Side-chain changes in a minibinder against a DUF4352 protein

Target, a DUF4352 domain-containing protein from Micromonosporaceae: MTLTENILGSKTVVVVTLTNVKYGVKSGNQYIKPAKGQFITADVTAEVREGKYSINSAMFKLVAADGTAYDTTTMLDRQDISGSDLTVGQKTNGTIVFDAGTGAQTGGKIALKSWLAEGDAGYWTL

Starting design, an 84-residue minibinder: SPPLTPQQAADQAQEEENIRRLLVLLKEAFPLYSEYFRLRRSPDAGSPESRRRMAEILRQIAEIEGERAEILPRRRAIAERAAQ

Predicted structure:
């Protein structure tokens, strides 16, 4: 996904990529279990093509087909996606984790929130 | 290009302030989110001290998100007027 934003004449272009989307993931820590059904994980890469961009896992949500939204959480054995004030040619990678209902992936989507606008910047269908 | 009308000039000034404030709020929110996730993945996440700190962080995030939610409709209204 490529995000483009114009802010007061300054342009930001960032490529955000999700890969390795997995369902029913188990933590390596036996005491870390999903409370809502399952852990769903994905790997995220963000690369700035123009301007500046900041990202962390709180900017993602999973929306099931029935409209139920799940914010991100974390697992002890995962490094959450984070990057502050990335500039052109800089990139970051990490993980996003959802504690979501069993079957939430069917007809669902992962959305990237927009800080500067109402609604989402874009989504990935599951 | 023609000069701005008084309404267009007022809208431009308000939009510049809207963006400035949203970017300040982002800079304030980012370390709070980062600290929250750090605490949550810690082995002592269940301790009273960690729970108290995480609750305080969530309150601060809620204040920031509340201000963002007040600013975003102003941006939308300006964009809608500019499109007319």
């Amino acid at each position: 996904m490529t995000l483009t934003e114009n802010i007061l004449g300054s342009k930001t272009v960032v490529v955000v990529t999700l890969t390795n989307v997995k369902y029913g993931v188990k933590s390596g820590n036996q005491y870390i279990k999903p409370a809502k059904g399952q852990f769903i994980t994905a790997d995220v890469t963000a690369e700035v093509r123009e301007g500046k961009y900041s990202i962390n896992s709180a900017m993602f949500k999973l929306v099931a087909a029935d409209g139920t939204a799940y914010d991100t959480t974390t697992m002890l054995d995962r490094q959450d996606i984070s990057g502050s004030d990335l500039t052109v040619g800089q990139k970051t990678n990490g993980t996003i984790v959802f504690d979501a209902g069993t079957g939430a992936q069917t007809g669902g989507k992962i959305a990237l929130k927009s800080w500067l606008a109402e609604g989402d910047a874009g989504y990935w269908t599951l | 290009s023609p000069p701005l009308t008084p309404q267009q000039a007022a809208d431009q000034a308000q939009e510049e302030e809207n963006i400035r404030r949203l970017l300040v709020l982002l800079k304030e929110a980012f370390p709070l989110y980062s600290e929250y996730f750090r605490l949550r993945r810690s082995p002592d996440a269940g301790s009273p001290e960690s729970r108290r700190r995480m609750a305080e962080i969530l309150r601060q995030i809620a204040e920031i998100e509340g201000e963002r939610a007040e600013i975003l409709p102003r941006r939308r209204a300006i964009a809608e007027r500019a499109a007319q």

The site consisted mostly of target loops. The binder's first helix ran past the target's Ile7 and Leu8, along Trp115 and Leu116, and on to Ser54 through Ala58, Thr73 and Thr74. Its second helix faced the target loop from Ser114 to Glu118. All structures and outcomes here came from computer prediction, and none was measured.

Trial 1 combined Phe30→Lys, Arg68→Tyr and Leu72→Ile, for a large predicted loss. The variant could not be placed reliably on the target. Binder Phe30 had rested against target Ser54, Ile55 and Asn56, while Arg68 had hydrogen-bonded to the backbone of Ser114, Trp115 and Ala117, and Leu72 had covered Leu116 through Glu118. Both helices were altered together, so no single change could be blamed.

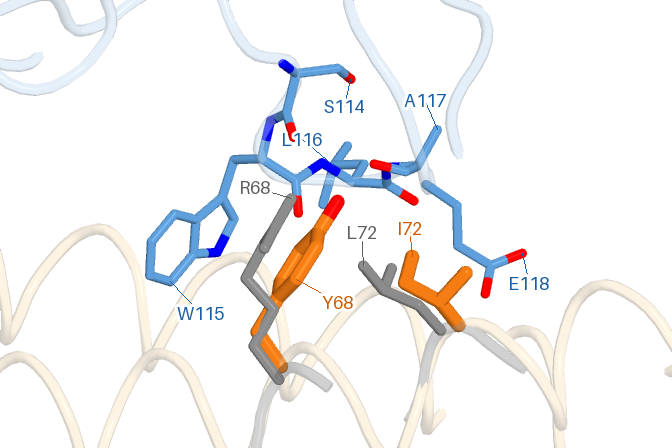
Arg68→Tyr and Leu72→Ile overlaid on the earlier pose near target Ser114 through Glu118, with old side chains gray, new ones orange and target residues blue. Each close-up shows one of several predicted models, with close polar atoms joined by dashes; the description keeps to bonds found in a majority of the models.

In trial 2, Arg68→Tyr and Arg76→Lys left predicted affinity far lower, again without a dependable pose. Lysine kept the charge with which binder Arg76 had paired with target Glu118. Tyrosine, however, cannot donate hydrogen bonds to several backbone carbonyls as arginine can. That made position 68 the likelier cause, though it was not isolated.

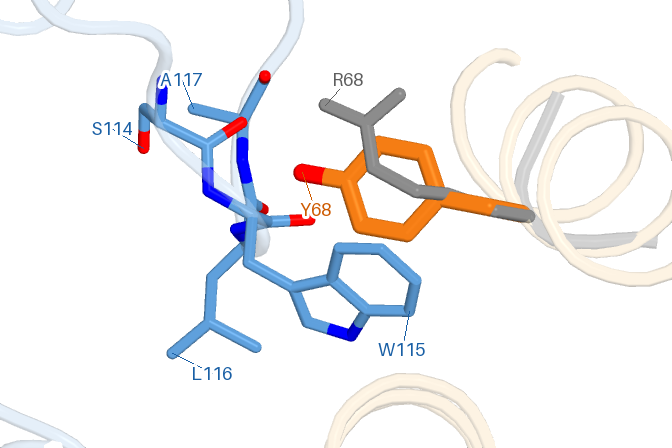
Arg68→Tyr overlaid on the earlier pose beside target Ser114 through Ala117.

Trial 3 made the single change Arg40→Ser and brought a predicted gain. Binder Arg40 had hydrogen-bonded to target Thr73 and touched Thr74, whereas serine made no lasting contact. Elsewhere, binder Glu15 reached target Leu8, Lys27 formed a salt bridge with Asp85, and Arg41 met Ile32, although Phe30 left Ser84. Removing the long side chain may have let the helix settle more favorably. This became the best design so far.

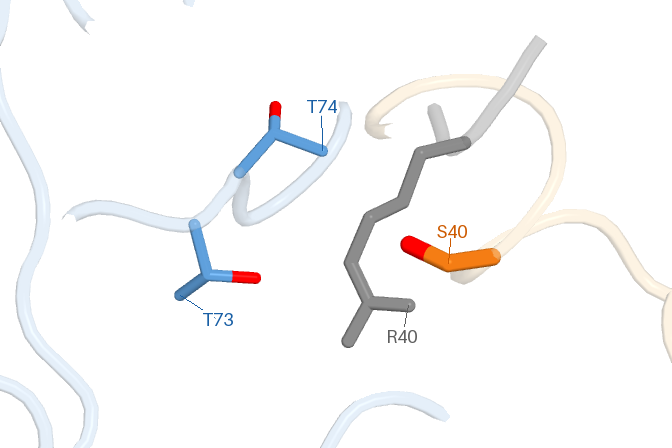
Arg40→Ser beside target Thr73 and Thr74.

Trial 4 paired Gln8→Ala with Leu26→Gln, and the predicted gain was large. Binder position 8 had no persistent target contact in either form. Gln26 stayed against target Trp115 but gave up leucine's contact with Ser54. Nearby, binder Phe30 gained contact with Trp115 and a backbone hydrogen bond to Asn56, and Tyr33 also reached Asn56, while Arg41 lost Ile32, Phe39 and a salt bridge to Asp99. Unbranched glutamine may have made room for this closer fit, or helix-favoring alanine may have helped indirectly. Both changes were carried forward.

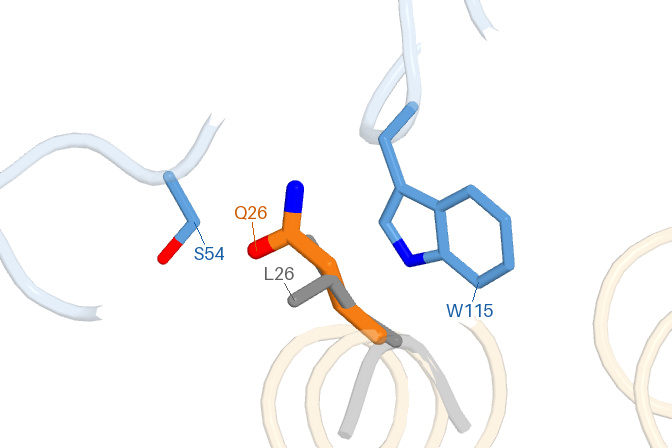
Leu26→Gln beside target Ser54 and Trp115.

With Leu25→Lys, Gln26→Leu and Arg76→Tyr, trial 5 produced a large predicted loss. No trustworthy pose emerged. Binder Leu25 had only grazed target Trp115, Gln26 had lain against it, and Arg76 had formed a salt bridge with Glu118 that neutral tyrosine cannot make. Any of these changes could have contributed.

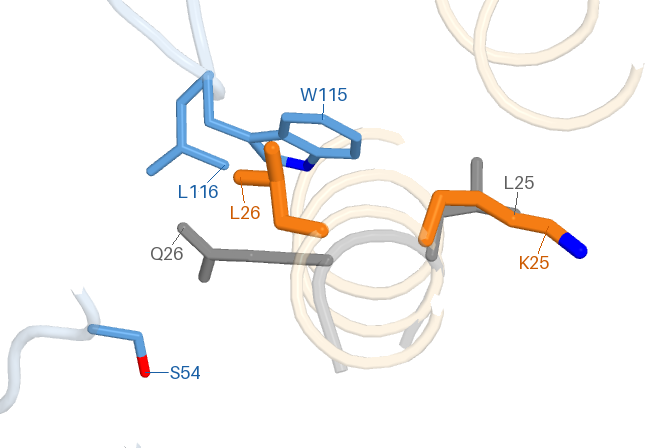
Gln26→Leu and Leu25→Lys overlaid on the earlier pose near target Ser54, Trp115 and Leu116.

Trial 6 introduced Gln26→His and Tyr33→Val. Predicted affinity was much lower, and the binder's placement was uncertain. Its Tyr33 had spanned target Asn56, Ala58 and Met59, a reach that short, helix-disfavoring valine probably could not match. Histidine also put a rigid ring where flexible Gln26 had met Trp115, and the two effects could not be separated.

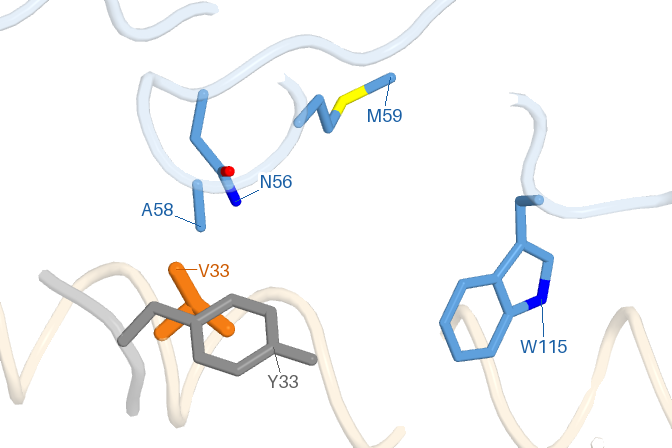
Tyr33→Val near target Asn56, Ala58, Met59 and Trp115.

In trial 7, Gln26→Leu, Phe30→Thr and Arg38→Met led to a large predicted loss. Binder Leu26 still touched target Trp115, and position 38 lost only a marginal contact with Leu76. Phe30 had fitted among Ser54, Ile55, Asn56, Met59 and Trp115, but threonine merely brushed Asn56 and Ser84. Binder Ala29 also lost Trp115 and Ser34 lost its hydrogen bond to Asn56, although Glu65 gained contact with Trp115. The missing ring was the most plausible cause among these changes.

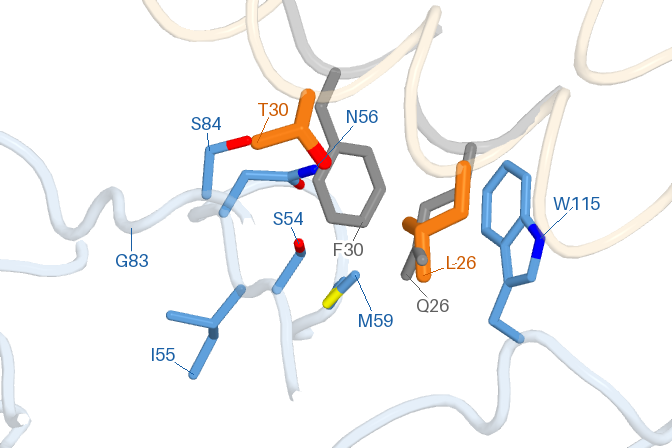
Phe30→Thr and Gln26→Leu near target Ser54 through Asn56, Met59, Ser84 and Trp115.

Trial 8 tested Leu22→Trp alone, and predicted affinity fell sharply. Binder Leu22 had made a backbone hydrogen bond to target Trp115 and nestled against Leu116. The variant adopted a different pose, with Trp22 touching Thr74 and hydrogen-bonding to Asp80. The indole was probably too bulky for the original spot, and its new contacts did not compensate.

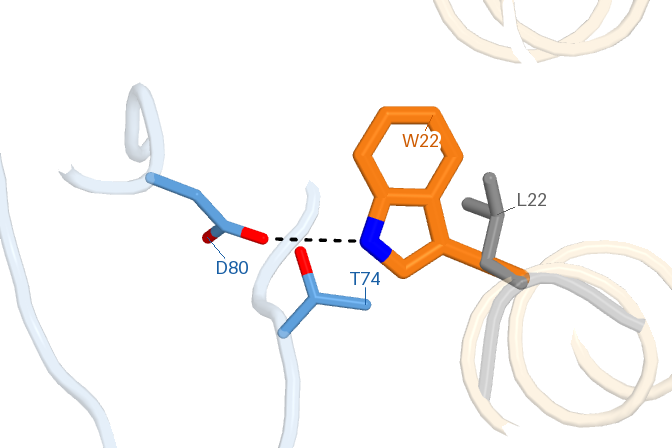
Leu22→Trp near target Thr74 and Asp80, with the old binder overlaid on the new pose.

Glu15→Arg, in trial 9, gave a large predicted loss. Binder Glu15 had leaned on target Leu8, while arginine found no stable partner. Binder Arg20 picked up Leu8, but Ile19 lost Ile7, suggesting that this end of the helix had shifted against the target.

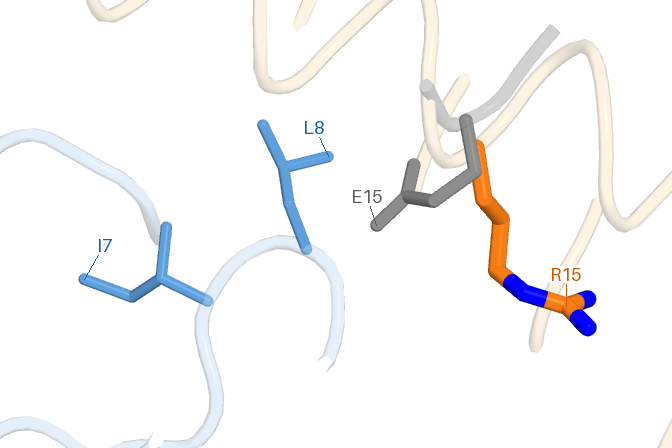
Glu15→Arg near target Ile7 and Leu8.

Trial 10 combined Phe30→Tyr, Phe37→Asn and Arg41→Lys, and predicted affinity was higher. Binder Tyr30 preserved the phenylalanine's contacts, including the backbone hydrogen bond to target Asn56. Asn37 only skimmed Thr72 and Thr74, where phenylalanine had pressed on Ala58 and Thr74. Lys41 stayed against Thr74 and Leu76 without arginine's hydrogen bonds to Thr73 and Thr74, and binder Tyr33 traded Asn56 for Trp115. The contacts did not clearly explain the gain, though less bulk near the threonines would echo Arg40→Ser. All three changes entered the best design so far.

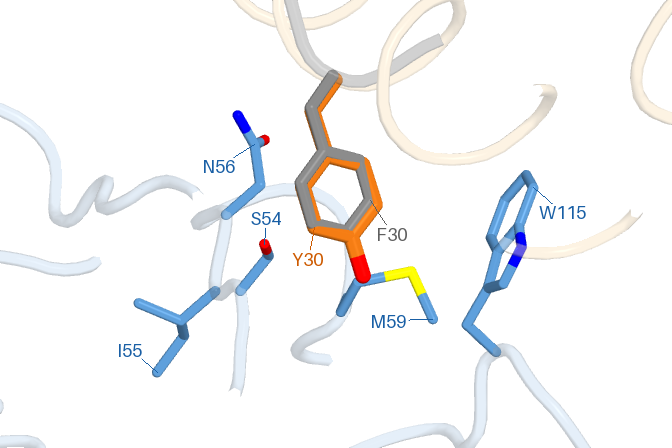
Phe30→Tyr among target Ser54, Ile55, Asn56, Met59 and Trp115.

Trial 11 tried Glu15→Ile, with a large predicted loss. Although hydrophobic, isoleucine did not keep glutamate's contact with target Leu8. Binder Ile19 again lost Ile7, and Tyr33 lost Trp115. A nonpolar side chain was evidently not enough, even opposite a leucine.

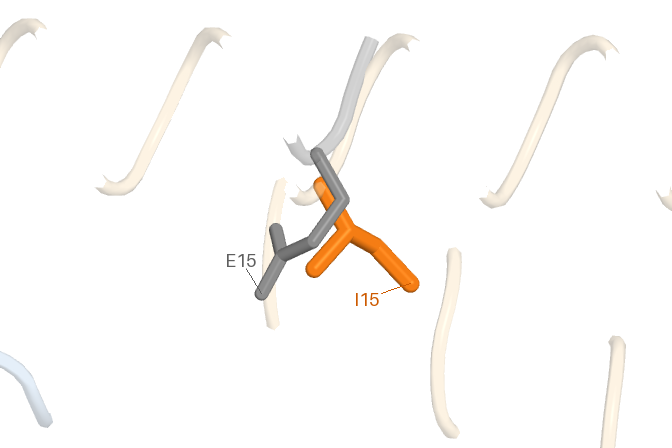
Glu15→Ile with the old binder overlaid on the new pose and no target residue near enough to draw.

In trial 12, Glu15→Lys also made predicted affinity far lower. Once more the contact with target Leu8 disappeared, along with that between binder Ile19 and target Ile7. Arginine, isoleucine and lysine all removed a negative charge, so that charge may have helped position the helix. No salt bridge to the target was seen to support this idea.

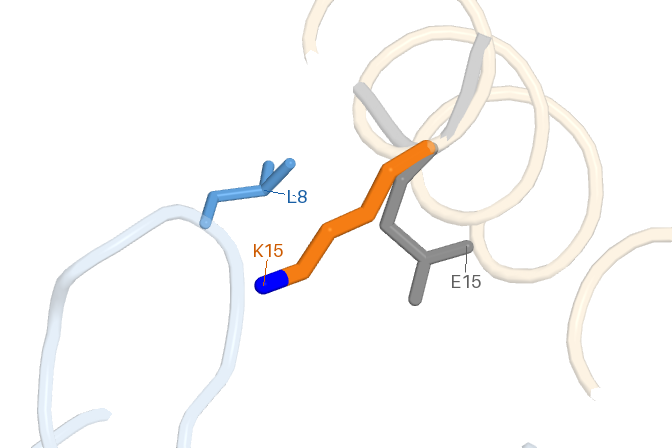
Glu15→Lys near target Leu8.

Trial 13 joined Tyr30→His with Tyr33→Phe, and the result was a large predicted loss. Binder His30 left the patch around target Asn56 and Trp115, instead hydrogen-bonding to Ser82 and touching Gly83 and Ser84. Phe33 kept Ala58 but exchanged Trp115 for Asn56. Binder Asn37 and Lys41 found hydrogen bonds to Asp80 and the Arg78 backbone, while Glu15, Ala29 and Ser34 lost their contacts. The smaller, more polar ring at position 30 probably filled the patch poorly, though the hydroxyl of Tyr33 may also have mattered.

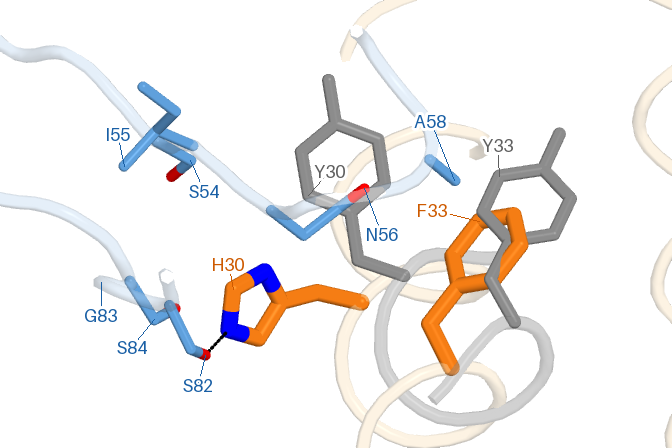
Tyr30→His and Tyr33→Phe near target Ser54 through Asn56, Ala58 and Ser82 through Ser84.

Arg68→Lys was the only change in trial 14, and predicted affinity dropped steeply. Binder Lys68 still lay against target Trp115 but made none of arginine's hydrogen bonds to the backbone of Ser114, Trp115 and Ala117. Binder Tyr33 lost Trp115 too. Since the charge was conserved, the loop appeared to need arginine's broad, flat array of donors, which also fitted the losses with tyrosine here.

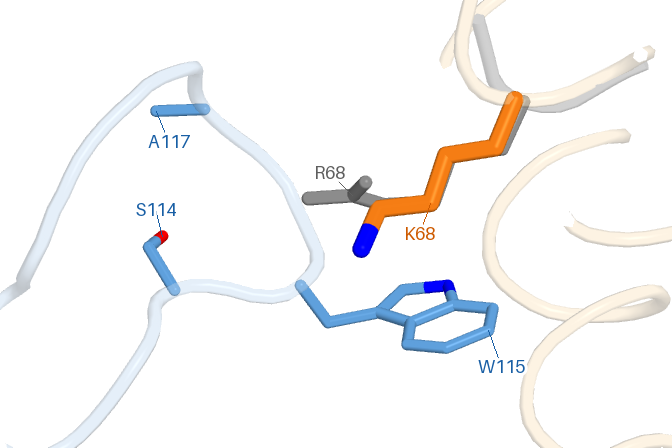
Arg68→Lys beside target Ser114, Trp115 and Ala117.

Trial 15 brought together Leu22→Met, Asn37→Phe and Arg38→Met, for a large predicted loss. The model could not settle on a pose. Binder Leu22 had sat against target Leu116, whereas Asn37 and Arg38 had made only glancing contacts around Thr74. Methionine may have fitted less snugly than leucine, or the added ring may have crowded the threonines, but the cause remained open.

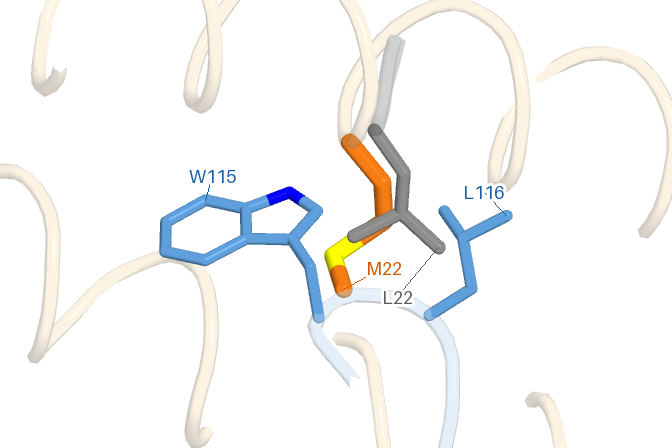
Leu22→Met near target Trp115 and Leu116.

In trial 16, Glu16→Asp, Leu25→Met and Leu72→Asn gave much lower predicted affinity. There was no reliable pose to inspect. Binder Glu16 had touched target Leu8, Leu25 had skirted Trp115, and Leu72 had covered Leu116, Ala117 and Glu118. Asparagine offers little nonpolar surface, and both it and aspartate are poorer helix formers than the residues they replaced, so the loss may have had several sources.

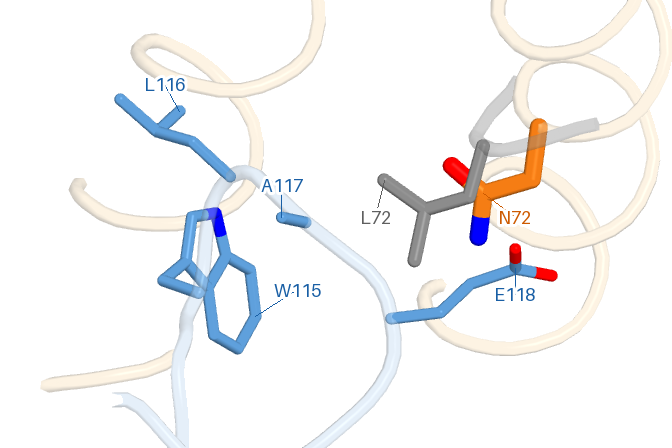
Leu72→Asn overlaid on the earlier pose beside target Trp115 through Glu118.

The best design overall came from trial 10 and carried Gln8→Ala, Leu26→Gln, Phe30→Tyr, Phe37→Asn, Arg40→Ser and Arg41→Lys. It showed a large predicted gain over the start, with a confidently modelled interface.

Final design: SPPLTPQAAADQAQEEENIRRLLVLQKEAYPLYSEYNRLSKSPDAGSPESRRRMAEILRQIAEIEGERAEILPRRRAIAERAAQ

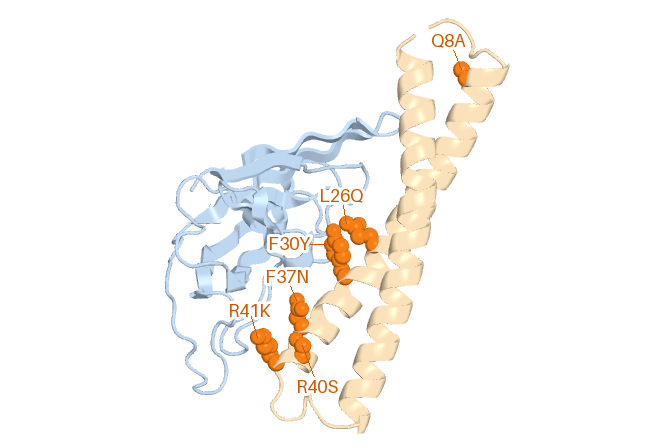
The whole final complex, with the target pale blue, the binder pale orange and side chains that differ from the start as orange spheres.

The predictions favored a binder that surrounds target Trp115 and Leu116 with both helices. Single changes gave the clearest evidence, supporting arginine at binder position 68 for the loop's backbone, leucine at 22 against Leu116, glutamate at 15 beside Leu8, and serine over arginine at 40. Combined changes pointed less firmly to glutamine at 26, phenylalanine or tyrosine at 30 between Asn56 and Trp115, and tyrosine at 33 over Ala58. Binder Ile19 against target Ile7 and Leu8, Leu72 along the loop, and the salt bridges from Lys27 to Asp85 and Arg76 to Glu118 also supported the modelled interface, though none was tested alone.

The predictions disfavored tryptophan at binder position 22, positive or branched nonpolar residues at 15, and even the conservative lysine at 68. They also leaned against small or strongly polar side chains at 30, and against bulk at 37 and 40 facing the target's threonines.